Biochemist: The target is lipoate--protein ligase from Halodesulfurarchaeum formicicum, possibly just one domain: MQATESVKVPDGKLVRVAVTFEESIEDVQITGDFFLQPPEARSDLEAAIEGQPADISVADLAAEIAAVDAECIGFEASDLAQATVEAIR

The starting binder is a nanobody: QVQLQESGGGLVQAGGSLRLSCAASGSSLSLYPAGWYRQAPGKEREFVAAIDRGGTTYYADSVKGRFTISRDNAKNTVYLQMNSLKPEDTAVYYCAVTSPGIPKGEYWGQGTQVTVSS

How does it sit?

Structural biologist: Its Tyr37, Phe47 and Ala50 gather around target Phe35. In CDR2, Tyr58 lies against target Lys13, Ile73 and Gly74, while CDR3 runs along target Thr31 and Gly32 and reaches Arg42. Numbering is sequential along each chain, not by an antibody scheme. All structures and outcomes here come from computation, not experiment.

Biochemist: Each round is compared with the reference, the best design so far. What does P100E do?

Structural biologist: Pro100, in CDR3, shares a backbone hydrogen bond with target Gly32. The variant ranks about level and is not kept. Glu100 forms a salt bridge with target Arg16 but sits near the negative Asp33, and other CDR3 contacts disappear, so gains and losses may cancel.

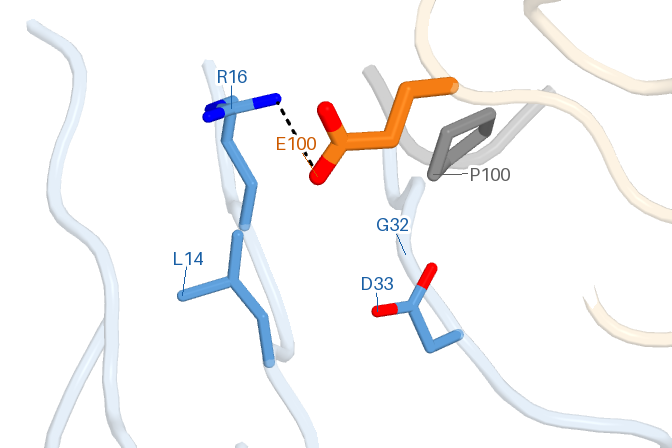
P100E, with the old side chain gray, the new one orange, and target Leu14, Arg16, Gly32 and Asp33 blue. Here and below, any dashes link polar atoms that lie close in one sampled model; some don't hold up in repeat predictions, and the text doesn't count them.

Biochemist: And R53Y+T98D?

Structural biologist: Arg53 in CDR2 pairs with target Asp33; Thr98 in CDR3 touches target Phe35 and hydrogen-bonds to Arg42. The pair underperforms in silico. No reliable placement emerges, though losing a salt bridge or putting charge beside an aromatic ring could be responsible.

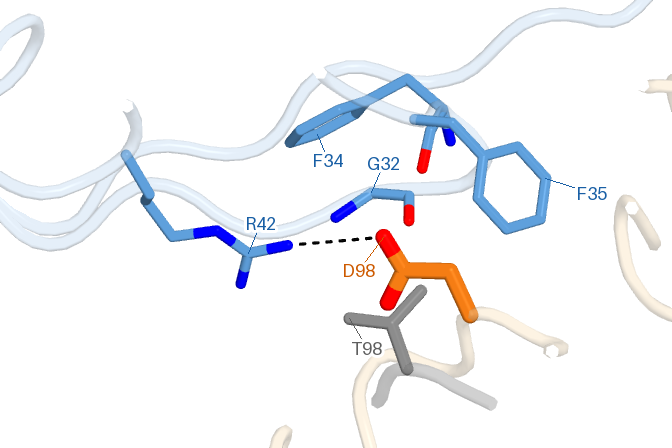
T98D with target Gly32, Phe34, Phe35 and Arg42.

Biochemist: What about Y58L?

Structural biologist: Tyr58 hydrogen-bonds to target Lys13, besides covering it, Ile73 and Gly74. Leucine ranks lower. Its contacts are uncertain, but it lacks the flat ring and hydroxyl that probably suit this patch.

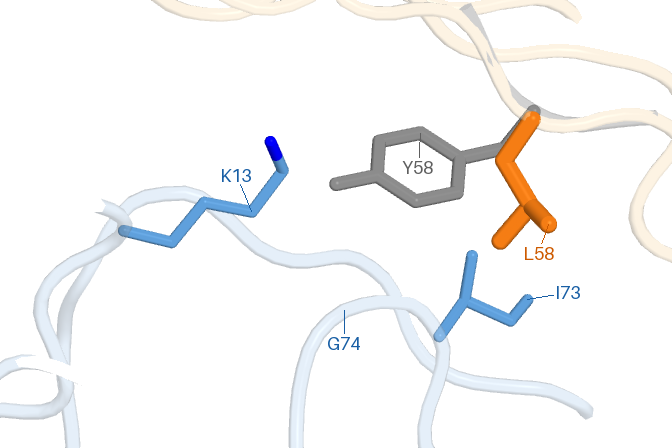
Y58L laid onto the reference pose, with target Lys13, Ile73 and Gly74.

Biochemist: How does A34Y+T98W fare?

Structural biologist: Ala34 in CDR1 grazes target Phe35, which Thr98 also contacts. This variant ranks below the reference. It cannot be placed confidently; perhaps two large rings overcrowd the site.

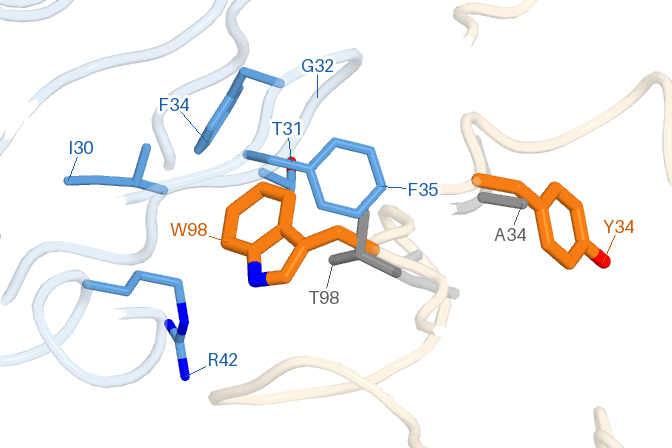
A34Y+T98W with target Gly32, Phe34, Phe35 and Arg42.

Biochemist: And G35Y+E106Q?

Structural biologist: Gly35 in CDR1 just brushes target Phe35, and Glu106 in CDR3 makes a salt bridge with target Arg42. Together the edits underperform in silico. Without a dependable structure, added bulk and lost charge are both plausible causes.

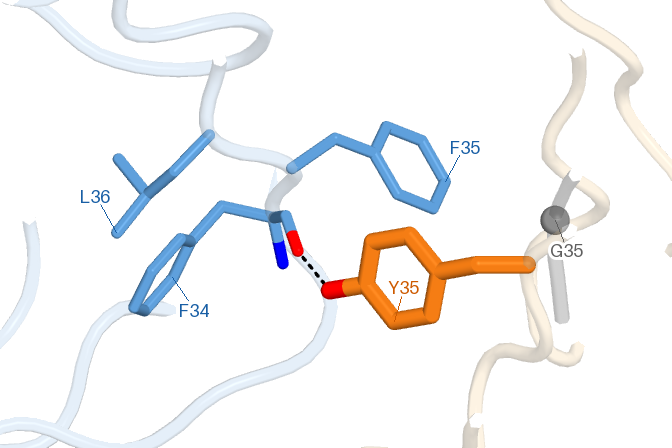
G35Y with target Phe34, Phe35 and Leu36.

Biochemist: What happens with G35L+T98V?

Structural biologist: Both original residues border target Phe35, with Thr98 also bonding to Arg42. The combination ranks lower, its placement unresolved. Leucine may fill space the target ring needs, but the edits are not separated here.

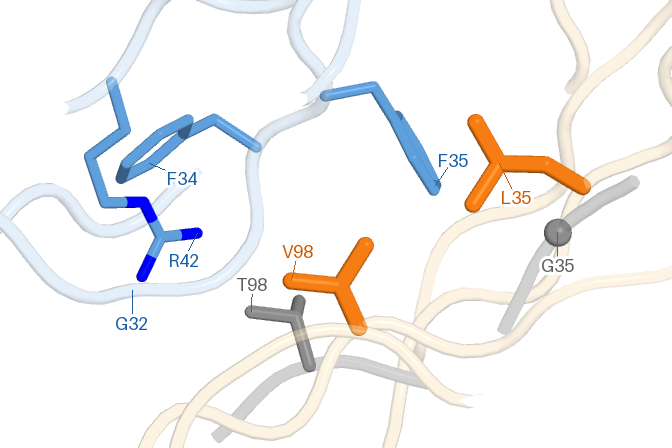
G35L+T98V with target Gly32, Phe34, Phe35 and Arg42.

Biochemist: And E106R?

Structural biologist: That reverses the charge of the glutamate paired with target Arg42. It underperforms in silico. The geometry is uncertain, but repulsion replacing attraction is a likely reason.

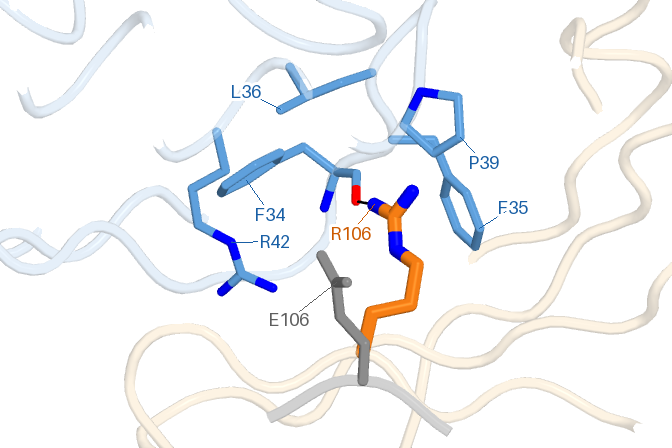
E106R with target Phe35, Pro39 and Arg42.

Biochemist: How about P100D?

Structural biologist: The reference is still the starting design, with Pro100 bonded to the backbone of target Gly32. The ranking hardly moves, so proline stays. Asp100 only skims target Leu14, Arg16 and Gly32, apparently adding little.

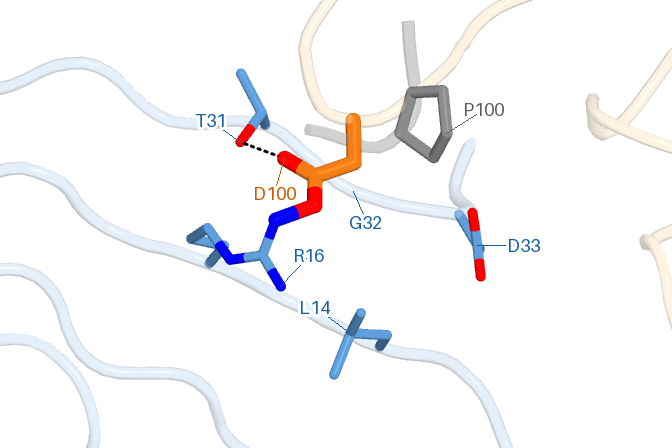
P100D with target Leu14, Arg16, Gly32 and Asp33.

Biochemist: What does P33A do?

Structural biologist: Pro33 in CDR1 rests against target Phe35. Alanine outperforms it in silico by a wide margin, and this variant becomes the reference. Ala33 meets target Asp33, and CDR3 contacts shift: Ser99 gains a backbone hydrogen bond with target Gly32, and Pro100 reaches target Leu14. Binder Thr98 and Lys104 release target Arg42, and Ile102 leaves target Arg16. Removing the rigid ring may let the loops settle more comfortably.

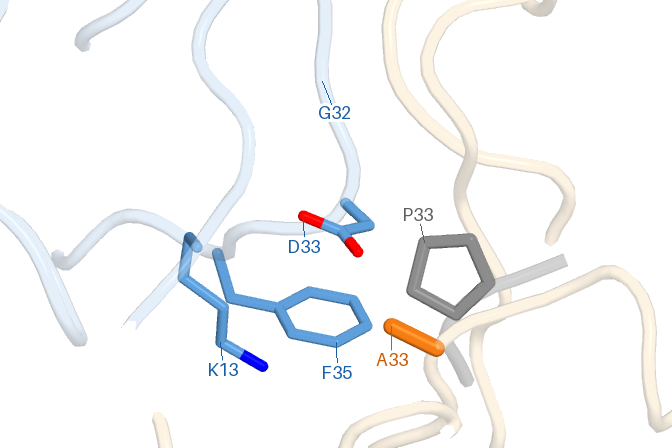
P33A with target Lys13, Gly32, Asp33 and Phe35.

Biochemist: From there, what about G35D+D52S?

Structural biologist: Gly35 lightly touches target Phe35, and Asp52 in CDR2 now only grazes target Lys13. The variant ranks far lower and has no trustworthy placement. Burying a carboxylate beside the ring could be costly, though losing the charge near the lysine may contribute.

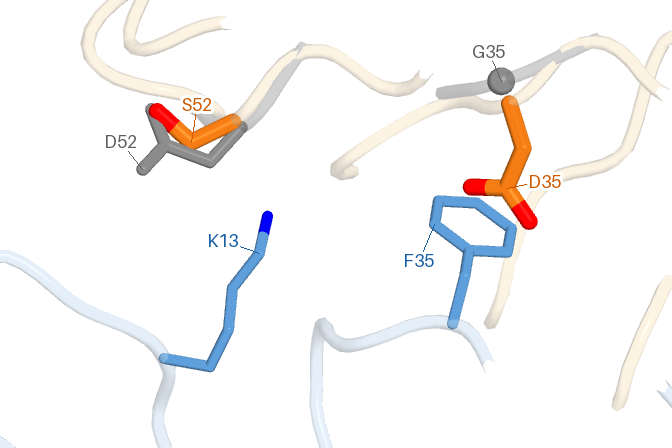
G35D+D52S laid onto the reference pose, with target Lys13 and Phe35.

Biochemist: And K104R?

Structural biologist: In this reference, Lys104 in CDR3 has no lasting target contact. The edit leaves the ranking essentially unchanged and is not kept. Arginine finds no stable partner either, which probably explains the tie.

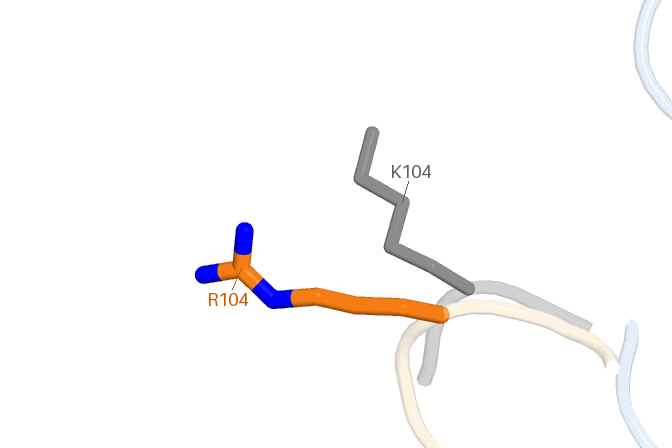
K104R, with no target residue near enough to draw.

Biochemist: What about V97L?

Structural biologist: Val97 in CDR3 makes marginal contact with target Phe35. Leucine ranks about the same, so valine remains. Leu97 has no consistent target contact, although binder Ala33 now reaches Phe35. The position seems peripheral.

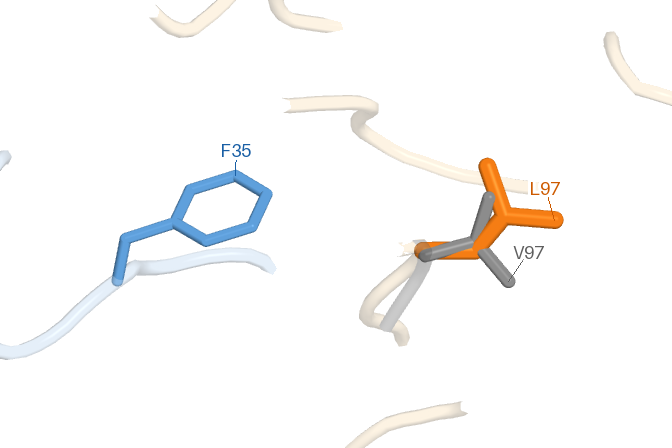
V97L with target Phe35.

Biochemist: How does the round with T98V+K104R go?

Structural biologist: Thr98 now touches target Asp33 and Phe35 and hydrogen-bonds to the Gly32 backbone, while Lys104 is unengaged. The pair ranks higher and becomes the reference. Val98 keeps the Asp33 and Phe35 contacts. Arg104 lies against target Thr31, Phe34 and, despite the like charge, Arg42, and hydrogen-bonds to the backbone of Gly32 and Phe34. Binder Gly101 and Ile102 regain target Thr31 and Ala18 respectively, while Ser99 loses its backbone bond.

Since K104R alone is neutral, removing the threonine hydroxyl may free the target backbone for arginine. T98V is not tested alone, so cooperation remains an inference.

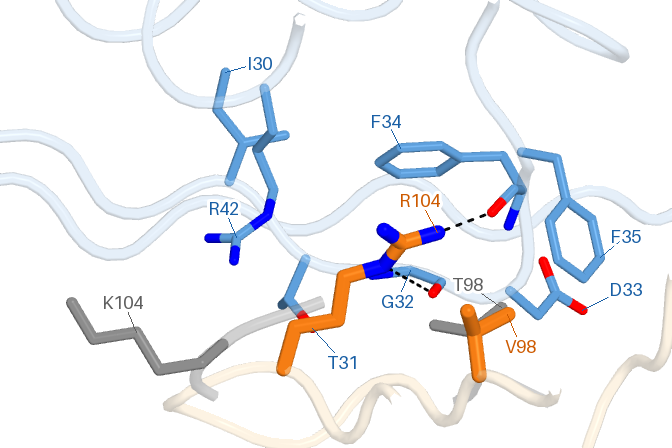
T98V+K104R with target Thr31, Gly32, Asp33, Phe34, Phe35 and Arg42.

Biochemist: And Y58H?

Structural biologist: Tyr58 still covers target Lys13, Ile73 and Gly74. Histidine underperforms in silico. It retains only Ile73, suggesting that, like leucine, it is too small to span the patch.

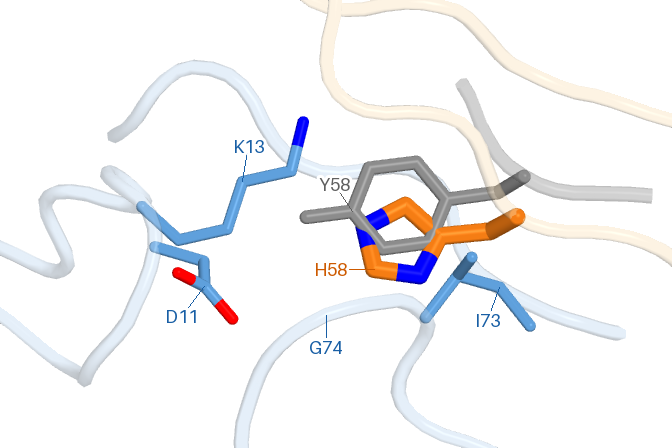
Y58H with target Asp11, Lys13, Ile73 and Gly74.

Biochemist: What about P100A+P103G?

Structural biologist: Pro100 now sits against target Leu14 and Gly32, its backbone bonding to Arg16 and Thr31; binder Pro103 brushes target Gln29. The variant ranks far below the reference. Ala100 keeps most of those contacts, but binder Gly101, Ile102 and Arg104 lose their links to target Thr31, Ala18 and Gly32 respectively. Removing both prolines may slacken CDR3.

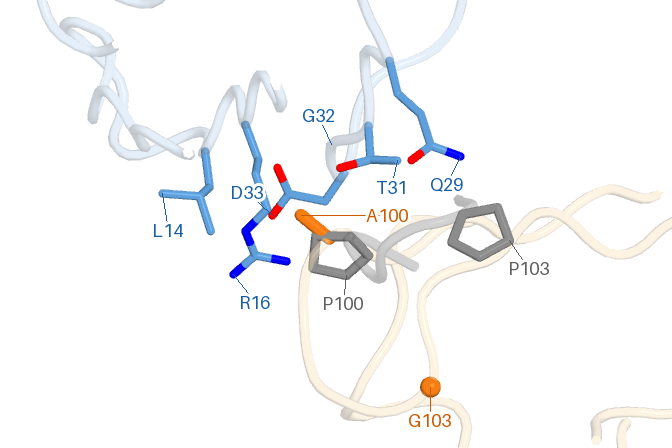
P100A+P103G with target Leu14, Arg16, Gln29, Thr31 and Gly32.

Biochemist: And T56V?

Structural biologist: Thr56 in CDR2 only just reaches target Asp11. Valine ranks lower. It makes no persistent target contact, and so small a change in contacts does not explain the drop.

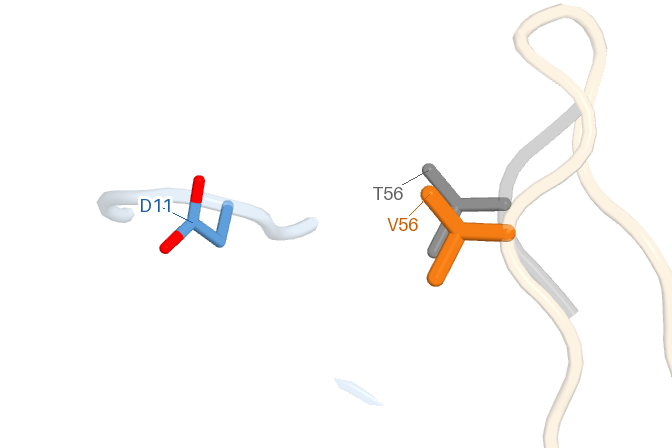
T56V with target Asp11.

Biochemist: What does P100A do alone?

Structural biologist: It replaces the same proline against target Leu14 and Gly32, leaving binder Pro103 intact. It underperforms heavily in silico, so P103G is not needed for a large loss. Ala100 still contacts the target, but binder Gly101 and Arg104 lose target Thr31, and Ile102 loses target Ala18. Proline probably supports this particular loop arrangement, since glutamate and aspartate are tolerated in the starting design.

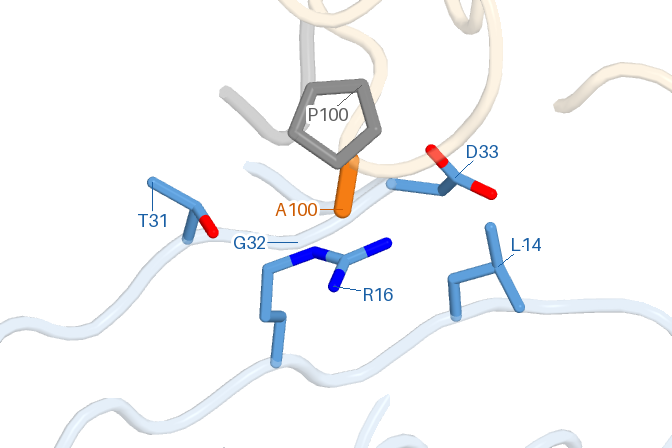
P100A with target Leu14, Arg16, Thr31, Gly32 and Asp33.

Biochemist: Which design is best overall?

Structural biologist: P33A+T98V+K104R, which ranks far higher than the start, with moderate confidence in its predicted interface: QVQLQESGGGLVQAGGSLRLSCAASGSSLSLYAAGWYRQAPGKEREFVAAIDRGGTTYYADSVKGRFTISRDNAKNTVYLQMNSLKPEDTAVYYCAVVSPGIPRGEYWGQGTQVTVSS

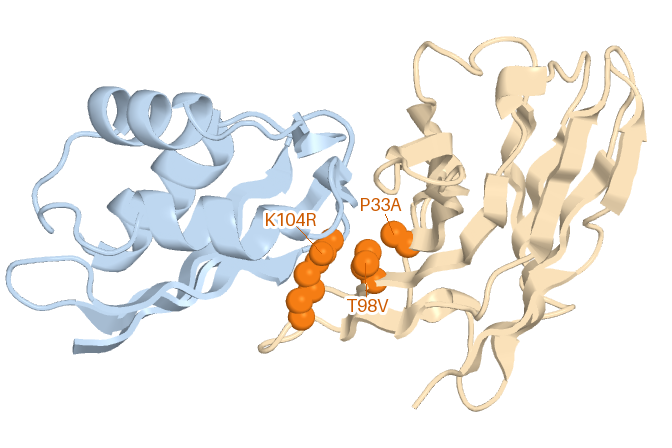
The final complex, with the target pale blue, the binder pale orange and side chains differing from the start as orange spheres.

Biochemist: So what does this target want from a binder?

Structural biologist: The predictions favor a nonpolar cradle for target Phe35, built from binder Tyr37, Phe47, Ala50 and Val98. Nearby, binder Trp108 covers target Pro39, and Arg45 pairs with target Glu40. Apart from position 98, those roles rest on modelled contacts alone.

They also favor alanine over proline at binder position 33, a broad tyrosine ring at 58, and a CDR3 that follows target Thr31 to Phe34. There, Pro100 appears to set the shape, while Arg104, accompanied by Val98, donates hydrogen bonds to the target backbone.

They disfavor smaller residues at binder position 58, valine at 56, alanine at 100 in the final loop and, at least in the starting design, a positive charge at 106. Keeping binder positions 34 and 35 small and uncharged also looks prudent, though that evidence comes only from paired edits.